The target is phosphopantetheine adenylyltransferase from Thermomicrobium roseum.

Target sequence: MSHRALYPGTFDPITNGHVDVVQRAARLFDFLIVGIYAGHEGRAKQPLFSAEERRFLAEQALRHLPNVRVDVFSGLAVDYARAVGAQAIVRGLRAVSDFEYEFSLAHMYRHLAPDVDVVCLMTSSQYSFISSSMIKEVAQLGGNLTGLVPDHVAEALVQKFRTLVRE

Starting minibinder sequence: SEEELKEIFKEALKKFFELIEKLKKKNPDFDEDEFLDKMGVIVFFIFNAGNEEETIKNLKEGIEKAEKMIEELEEILKNQ

Structure prediction before any mutation:
Amino acid sequence: MSHRALYPGTFDPITNGHVDVVQRAARLFDFLIVGIYAGHEGRAKQPLFSAEERRFLAEQALRHLPNVRVDVFSGLAVDYARAVGAQAIVRGLRAVSDFEYEFSLAHMYRHLAPDVDVVCLMTSSQYSFISSSMIKEVAQLGGNLTGLVPDHVAEALVQKFRTLVRE
Amino acid sequence: SEEELKEIFKEALKKFFELIEKLKKKNPDFDEDEFLDKMGVIVFFIFNAGNEEETIKNLKEGIEKAEKMIEELEEILKNQ
Repeated sequence: MSHRALYPGTFDPITNGHVDVVQRAARLFDFLIVGIYAGHEGRAKQPLFSAEERRFLAEQALRHLPNVRVDVFSGLAVDYARAVGAQAIVRGLRAVSDFEYEFSLAHMYRHLAPDVDVVCLMTSSQYSFISSSMIKEVAQLGGNLTGLVPDHVAEALVQKFRTLVRE
Repeated sequence: SEEELKEIFKEALKKFFELIEKLKKKNPDFDEDEFLDKMGVIVFFIFNAGNEEETIKNLKEGIEKAEKMIEELEEILKNQ
């Protein structure tokens, strides 16, 4: 049986930290699905990029990985994992502080879907400070994004904020 | 217990991150990405395999993997 996994997230946008997790996960599983939340849940959170924009940016960033596919989904990650035959959900672990949160999340998933494992991967410490929220803030202020996101993502961020700025 | 193993794993992760930082400071040419690739990815399962027995087994396996990486880092530091 092939080992299939899901790496879920908003990816608004995908960062070099996300790419690092995907590259490591792609070595562990026969097939990895990078799942982009459609706009979930939360009407409470407004992504900068549409789901289709986020999919395109992620596909471009990950096209060097032949066993990785990018999809958009709605609802709980565990339900989607079951729908696509993924036995595991991948999470990235960058610091000890992440461990308490990830452990709590895994207990939640045990309650919701005991047939889906949670796999935490240790990532390079050089990405420990990168978040999509910080990346967007840096881009909005015109800061240098080199090394934080893939180059095409940096270009997309510049373009997005250029079109949002009116005066 | 699950909680005891969680704390043991947390301490192992602390030591791992401390050793990585020490090694990067002592040897600027240390390639963390190459190390992680060579050791294989530390995979720890957190631990929804449907029962406490499997969760404990998975936590123990994660601890063992982390301890192996710590041993490798300590050896690299000693050979500086």

All structures and binding changes described here are computed predictions, not measurements.

Trial 1 makes the substitutions F9R and F45A in the binder. Phe9, on helix 1, rests against the target's Phe99, and Phe45, on helix 2, against the target's Val119. The variant shows poorer predicted binding than the starting design, which remains the parent sequence, the best design so far. The variant cannot be placed reliably on the target, so its contacts are unknown. Giving up two hydrophobic contacts is a plausible cause, though either substitution could be responsible.

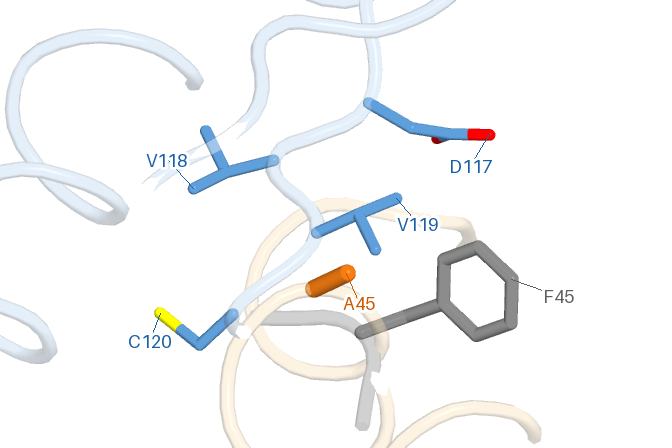
F45A, laid onto the earlier design's pose near target residues Asp117 to Cys120, with the old side chain gray, the new one orange and the target's residues blue. Here and below, any dashes link polar atoms that lie close in one sampled model; the text follows the consensus of the predictions, so the two can differ.

Trial 2 combines K22E and F47L. The binder's Lys22 has no lasting contact with the target, while Phe47 only grazes the target's Ala106, Arg110 and Val118. Of the parent sequence and the variant, neither is predicted to be the better binder, and the parent stays. Glu22 also lies outside the interface, and Leu47 sits against the target's Ala106 and His107. In this pose, the two hydrophobic side chains at position 47 seem to serve about equally.

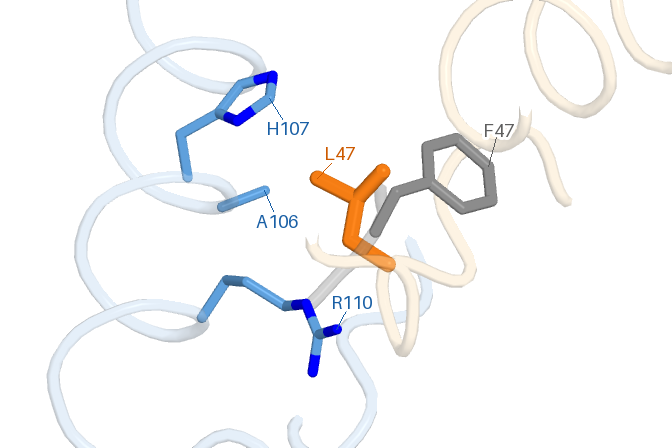
F47L with target residues Ala106, His107 and Arg110.

Trial 3 tests A49S in a binder loop, where alanine brushes the target's Pro114 and Asp117. In the modelled complex, the variant binds about as favorably as the parent sequence, and it is not kept. Ser49 touches the target's Pro114 and forms hydrogen bonds with its Arg110 and the backbone of its Val116. These bonds may do little more than repay the cost of taking polar groups out of water.

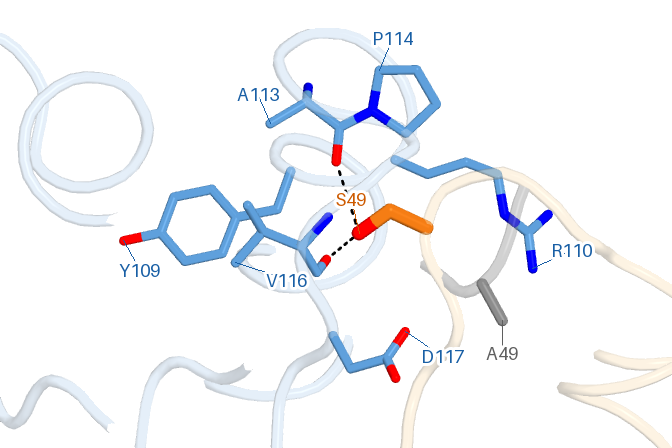
A49S with target residues Arg110, Pro114, Val116 and Asp117.

Trial 4 pairs F17M with D37Y. On binder helix 1, Phe17 lies against the target's Arg94, Ala95, Val96 and Met122; on helix 2, Asp37 forms a salt bridge with the target's Arg27. Predicted affinity rises sharply, and both substitutions enter the parent sequence. The binder shifts its pose, with Met17 on the target's Met122 and Tyr37 on its Leu28. The binder's Leu13 and Leu36 gain contacts with Val96 and Met122, respectively. The benefit may come from this general reseating, and it cannot be assigned to either substitution alone.

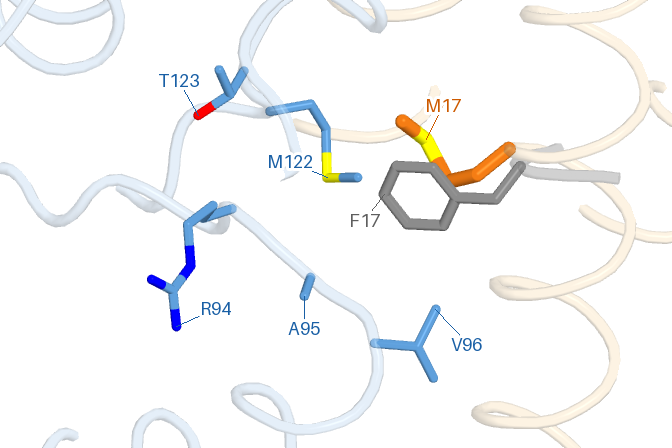
F17M with target residues Arg94, Ala95, Val96 and Met122.

Trial 5 makes E3Q and L13A on helix 1. The binder's Glu3 sits near the target's similarly charged Glu100, and Leu13 covers the target's Val96. The variant shows much poorer predicted binding and is dropped. No dependable pose emerges. Removing a charge repulsion should be harmless or helpful, so suspicion falls on shortening the leucine, which would leave hydrophobic surface uncovered.

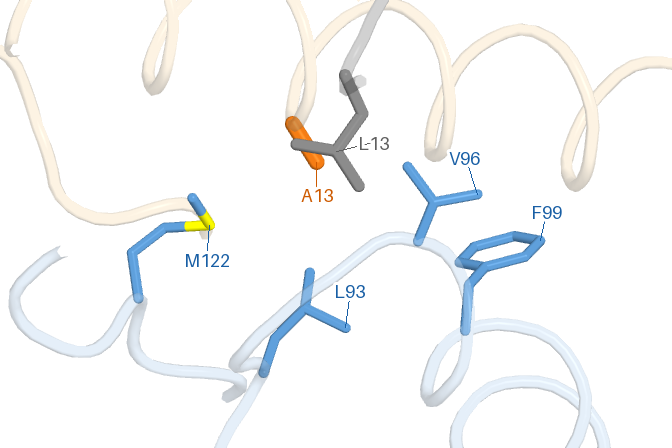
L13A with target residues Leu93, Val96, Phe99 and Met122.

Trial 6 is the single substitution F44Y on helix 2, where the ring now lies against the target's Asp117 and Val119. Of the two designs, the better predicted binder is the variant, which becomes the parent sequence. Tyr44 keeps both contacts and adds a hydrogen bond to Asp117, while the binder's Asn48 gains contact with the target's Val118. Tyrosine probably suits this mixed surface by offering a ring to the valine and a hydroxyl to the aspartate.

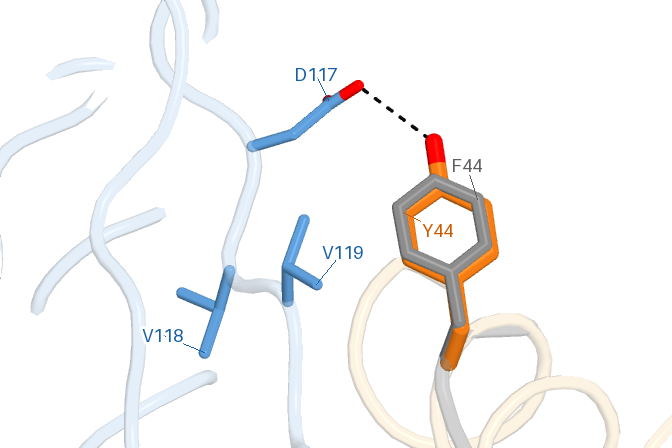
F44Y with target residues Asp117, Val118 and Val119.

Trial 7 combines F9E and L36A, replacing binder side chains that touch the target's Phe99 and Met122, respectively. The variant is predicted to bind far less favorably than the parent sequence, and it is set aside. Its position on the target is uncertain. This result and trial 1 both fit the idea that a charge at position 9 is a poor partner for Phe99, but each also trims a second hydrophobic side chain to alanine.

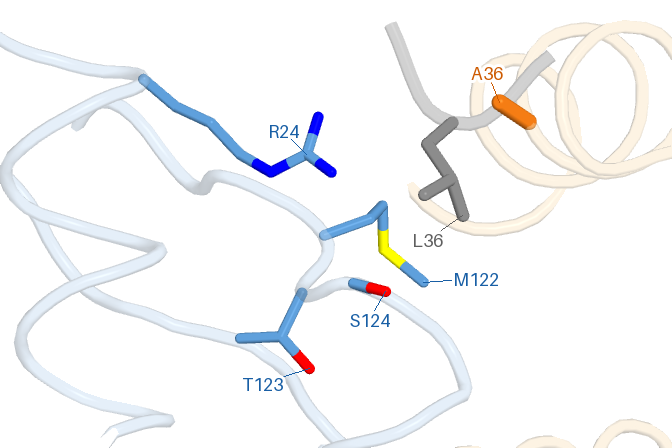
L36A, laid onto the earlier design's pose, with target residues Arg24, Met122, Thr123 and Ser124.

Trial 8 makes Y44S and F47W. The binder's Tyr44 engages the target's Asp117 and Val119, and Phe47 now nestles among the target's Phe99, Glu102, Phe103, Ala106 and Cys120. Computed affinity falls steeply, so the parent sequence stands. There is no trustworthy pose to inspect. Serine is probably too short to replace the tyrosine, and tryptophan may be too large for the space around position 47.

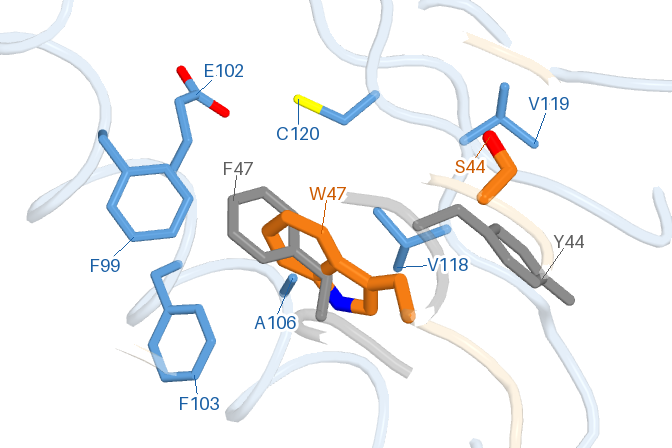
F47W and Y44S with target residues Phe99, Phe103, Ala106, Val119 and Cys120.

Trial 9 introduces L36W and N48W on helix 2. Leu36 touches the target's Met122, while Asn48 lies against the target's Asp117 and Val118 and makes backbone-mediated hydrogen bonds with its Arg110 and Val118. The variant shows far poorer modelled binding and is discarded. It finds no well-defined placement. Two bulky rings may keep the helix from approaching the target's strand, and the asparagine's amide is lost as well.

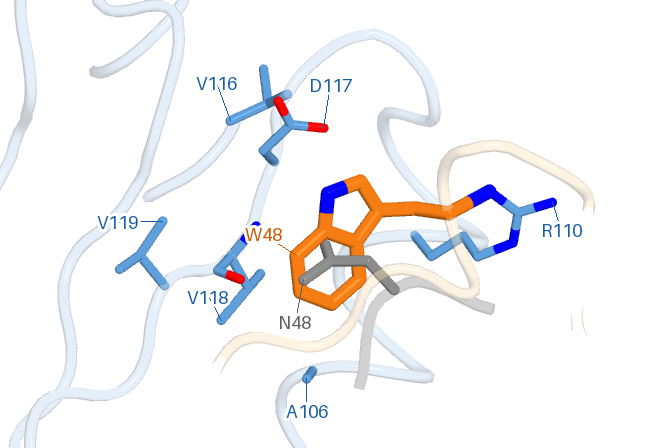
N48W with target residues Ala106, Arg110, Asp117 and Val118.

Trial 10 introduces L36N and G40N, a turn apart on helix 2. Leu36 rests on the target's Met122, and Gly40 scarcely reaches the target's Cys120 and Met122. Between parent and variant, the prediction favors the variant, and both substitutions are carried forward. Asn36 retains the Met122 contact, while Asn40 meets the target's Leu121 and hydrogen-bonds to the Met122 backbone. The binder's Met17 also picks up the target's Leu93 and Val96. An amide is a natural partner for exposed strand backbone, making Asn40 the likelier contributor, though it is not tested alone.

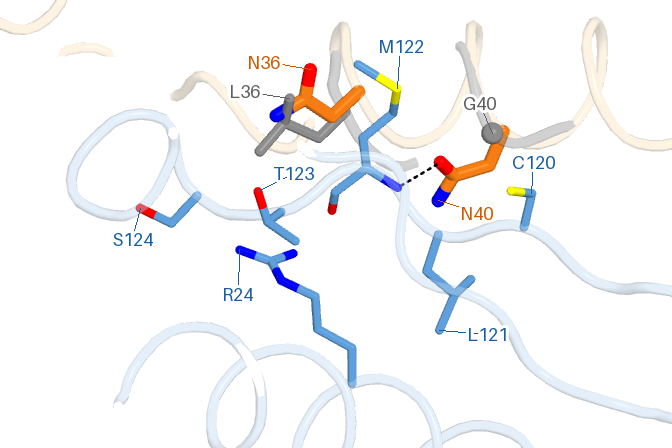
L36N and G40N with target residues Arg24 and Cys120 to Ser124.

Trial 11 pairs K10F with E32S. The binder's Lys10 lies along the target's Phe99 and forms a salt bridge with its Glu100; the binder's Glu32 hydrogen-bonds to Ser124 and Ser125 in a target loop. In the modelled complex, the variant binds much less favorably than the parent sequence, which is retained. No reliable pose is found. Phenylalanine cannot form the salt bridge and serine may not reach the loop, so both helices may lose a polar anchor.

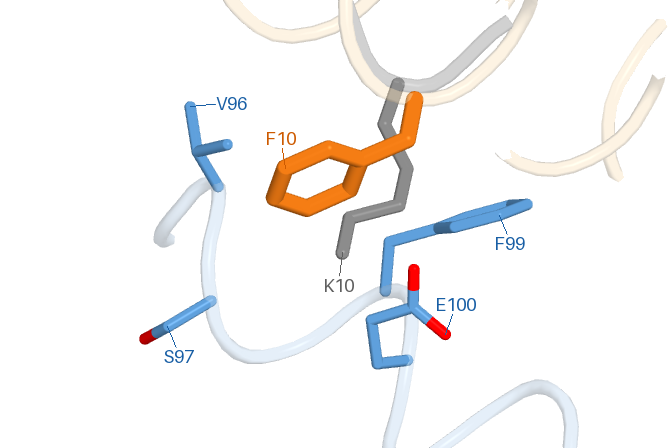
K10F with target residues Val96, Ser97, Phe99 and Glu100.

Trial 12 makes D33T and N36R on helix 2. Asp33 forms a salt bridge with the target's Arg24, and Asn36 touches the target's Met122. Expected affinity falls far below that of the parent sequence, and neither substitution is kept. Thr33 makes no stable contact. Arg36 still touches Met122 and hydrogen-bonds to the backbone of the target's Thr123, but it sits close to Arg24. Exchanging attraction for repulsion there probably outweighs the added bond.

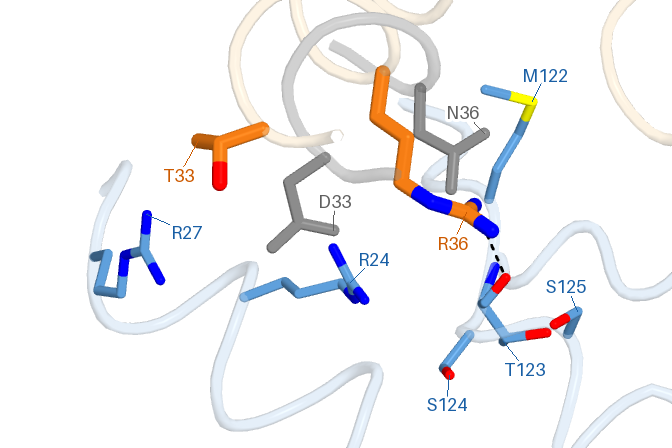
N36R and D33T with target residues Arg24, Arg27, Met122 and Thr123.

Trial 13 combines N40M and I46Y. The binder's Asn40 contacts the target's Leu121 and Met122 backbone, and Ile46 leans on the target's Phe103. The variant shows much weaker predicted binding and is rejected. Its placement is too uncertain to give contacts. Methionine cannot reproduce the amide's hydrogen bond, and tyrosine may crowd Phe103; either could explain the loss.

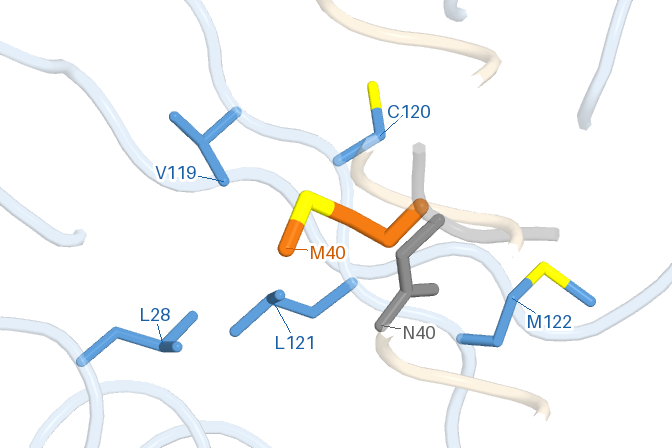
N40M with target residues Leu28 and Val119 to Met122.

Trial 14 tests N40D and Y44V, at binder positions that hydrogen-bond to the target's Met122 backbone and Asp117, respectively. Of the two designs, the parent sequence is by far the better predicted binder, and it stays. The variant shifts pose: Asp40 forms a salt bridge with the target's Arg27, and Val44 settles among the target's Leu93, Phe99 and Cys120 to Met122. The binder's Leu13 and Met17 lose their respective contacts with Val96 and Leu93. The new arrangement apparently fails to make up for the hydrogen bonds and packing it displaces.

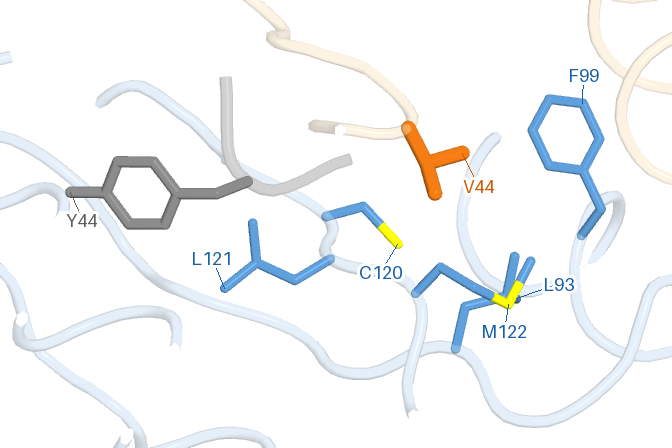
Y44V, with the old binder laid onto the new pose, beside target residues Leu93, Phe99 and Cys120 to Met122.

Trial 15 pairs K6Y with F47L. The binder's Lys6 forms a salt bridge with the target's Glu100 and touches its Phe103, while Phe47 sits among the target's Phe99, Glu102, Phe103, Ala106 and Cys120. The variant is predicted to bind more favorably than the parent sequence and replaces it. Tyr6 lies against Phe99 and Phe103, and Leu47 touches both of these and Glu102. The binder's Val43 also reaches Phe99. Fuller coverage of the two rings may be worth more than the salt bridge. F47L made little difference in trial 2, but with another partner substitution and in an earlier pose, so Tyr6 cannot take sole credit.

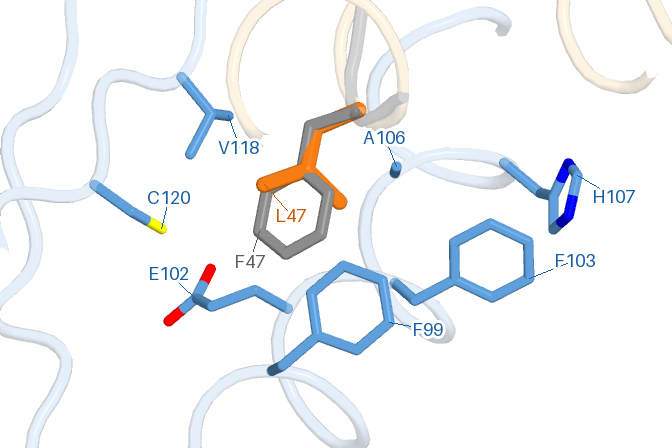
F47L with target residues Phe99, Glu102, Phe103, Ala106 and Cys120.

Trial 16 makes M17S and Y44F. The binder's Met17 now contacts the target's Leu93, Arg94, Ala95 and Met122, and Tyr44 hydrogen-bonds to the target's Asp117. Predicted affinity drops sharply, leaving the parent sequence unchanged. Ser17 only skims Met122, while Phe44 keeps the ring contacts without the hydrogen bond. Trial 6 suggests that removing the hydroxyl costs something, and the lost methionine packing probably adds to that cost.

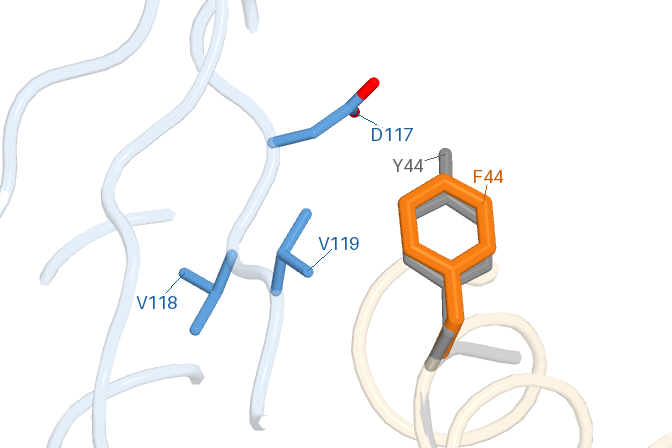
Y44F with target residues Asp117, Val118 and Val119.

Trial 17 combines K14L and E32K. The binder's Lys14 touches the target's Val96, and Glu32 accepts hydrogen bonds from the target's Ser124 and Ser125. The variant shows far poorer computed binding and is not adopted. Leu14 preserves the Val96 contact, whereas Lys32 touches Ser124 without the hydrogen bonds and brings a positive charge near the target's Arg24. The charge reversal is the more likely cause.

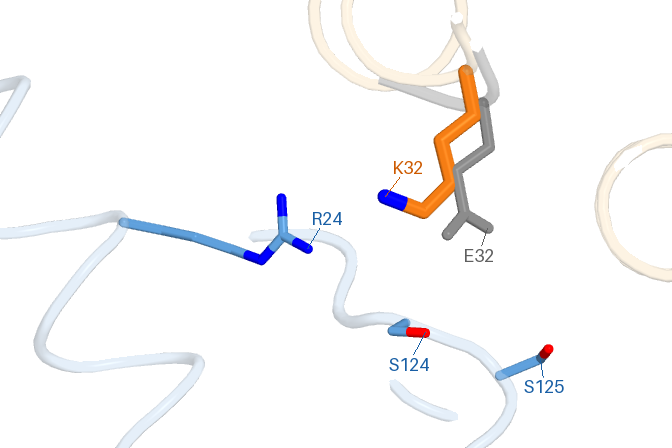
E32K with target residues Arg24, Ser124 and Ser125.

Trial 18 combines K14A with E32K, again replacing the binder's partners for Val96 and the serine loop on the target. Of parent and variant, the parent sequence is much the better predicted binder and is kept. This variant has no dependable pose. Two large losses sharing E32K strengthen the case for Glu32, although both also remove Lys14, whose contribution remains unresolved.

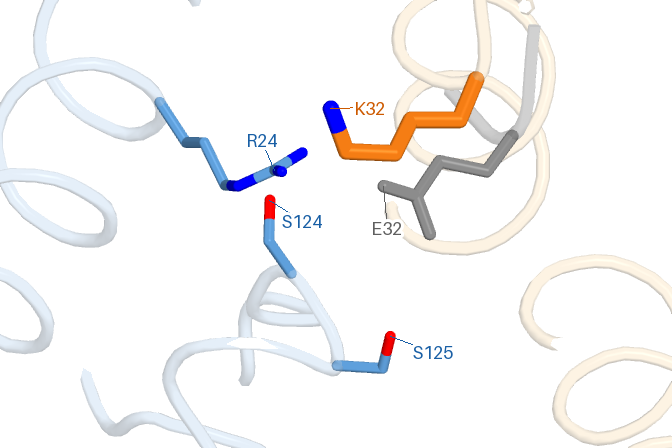
E32K beside the target's Arg24, Ser124 and Ser125.

The best design overall comes from trial 15. It carries K6Y, F17M, L36N, D37Y, G40N, F44Y and F47L, has a confidently modelled interface, and is predicted to bind far better than the starting design.

Final sequence: SEEELYEIFKEALKKFMELIEKLKKKNPDFDEDEFNYKMNVIVYFILNAGNEEETIKNLKEGIEKAEKMIEELEEILKNQ

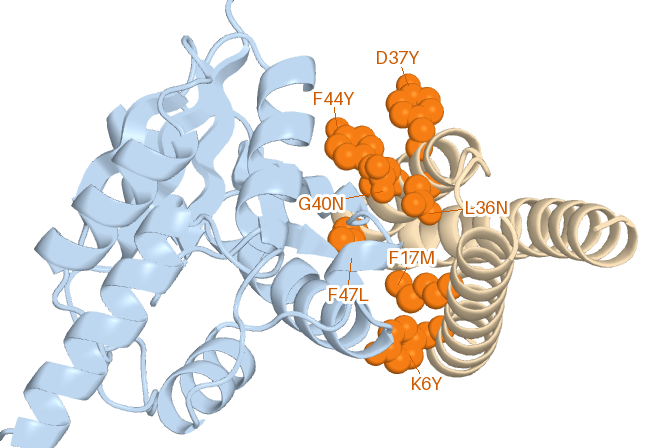
The whole final complex, with the target pale blue, the binder pale orange and the side chains that differ from the start shown as orange spheres.

The predictions favor a binder that covers the target's hydrophobic patch at Val96, Phe99 and Phe103. Aromatic side chains at binder positions 6 and 9 and aliphatic ones at 13, 43, 46 and 47 do this, with Lys10 pairing with the target's neighboring Glu100. A flexible methionine at 17 extends the packing to the target's Leu93 and Met122. Tyr37 arrives with a large predicted gain, but the final contacts do not explain its role.

Along the target's strand and the loop after it, the predictions favor well-placed polar groups on helix 2: tyrosine at 44 for Asp117, asparagines at 40 and 48 for the Met122 and Val118 backbones, glutamate at 32 for Ser124 and Ser125, and aspartate at 33 for Arg24. Position 36 appears to suit a medium-sized, neutral side chain. The predictions disfavor positive charge near the target's Arg24, charge at binder position 9, small side chains at 13, 17 or 44, replacement of Asn40, and tryptophan at 36, 47 or 48. Most of these preferences are inferred from paired substitutions; only the benefit of tyrosine at 44 is shown in isolation.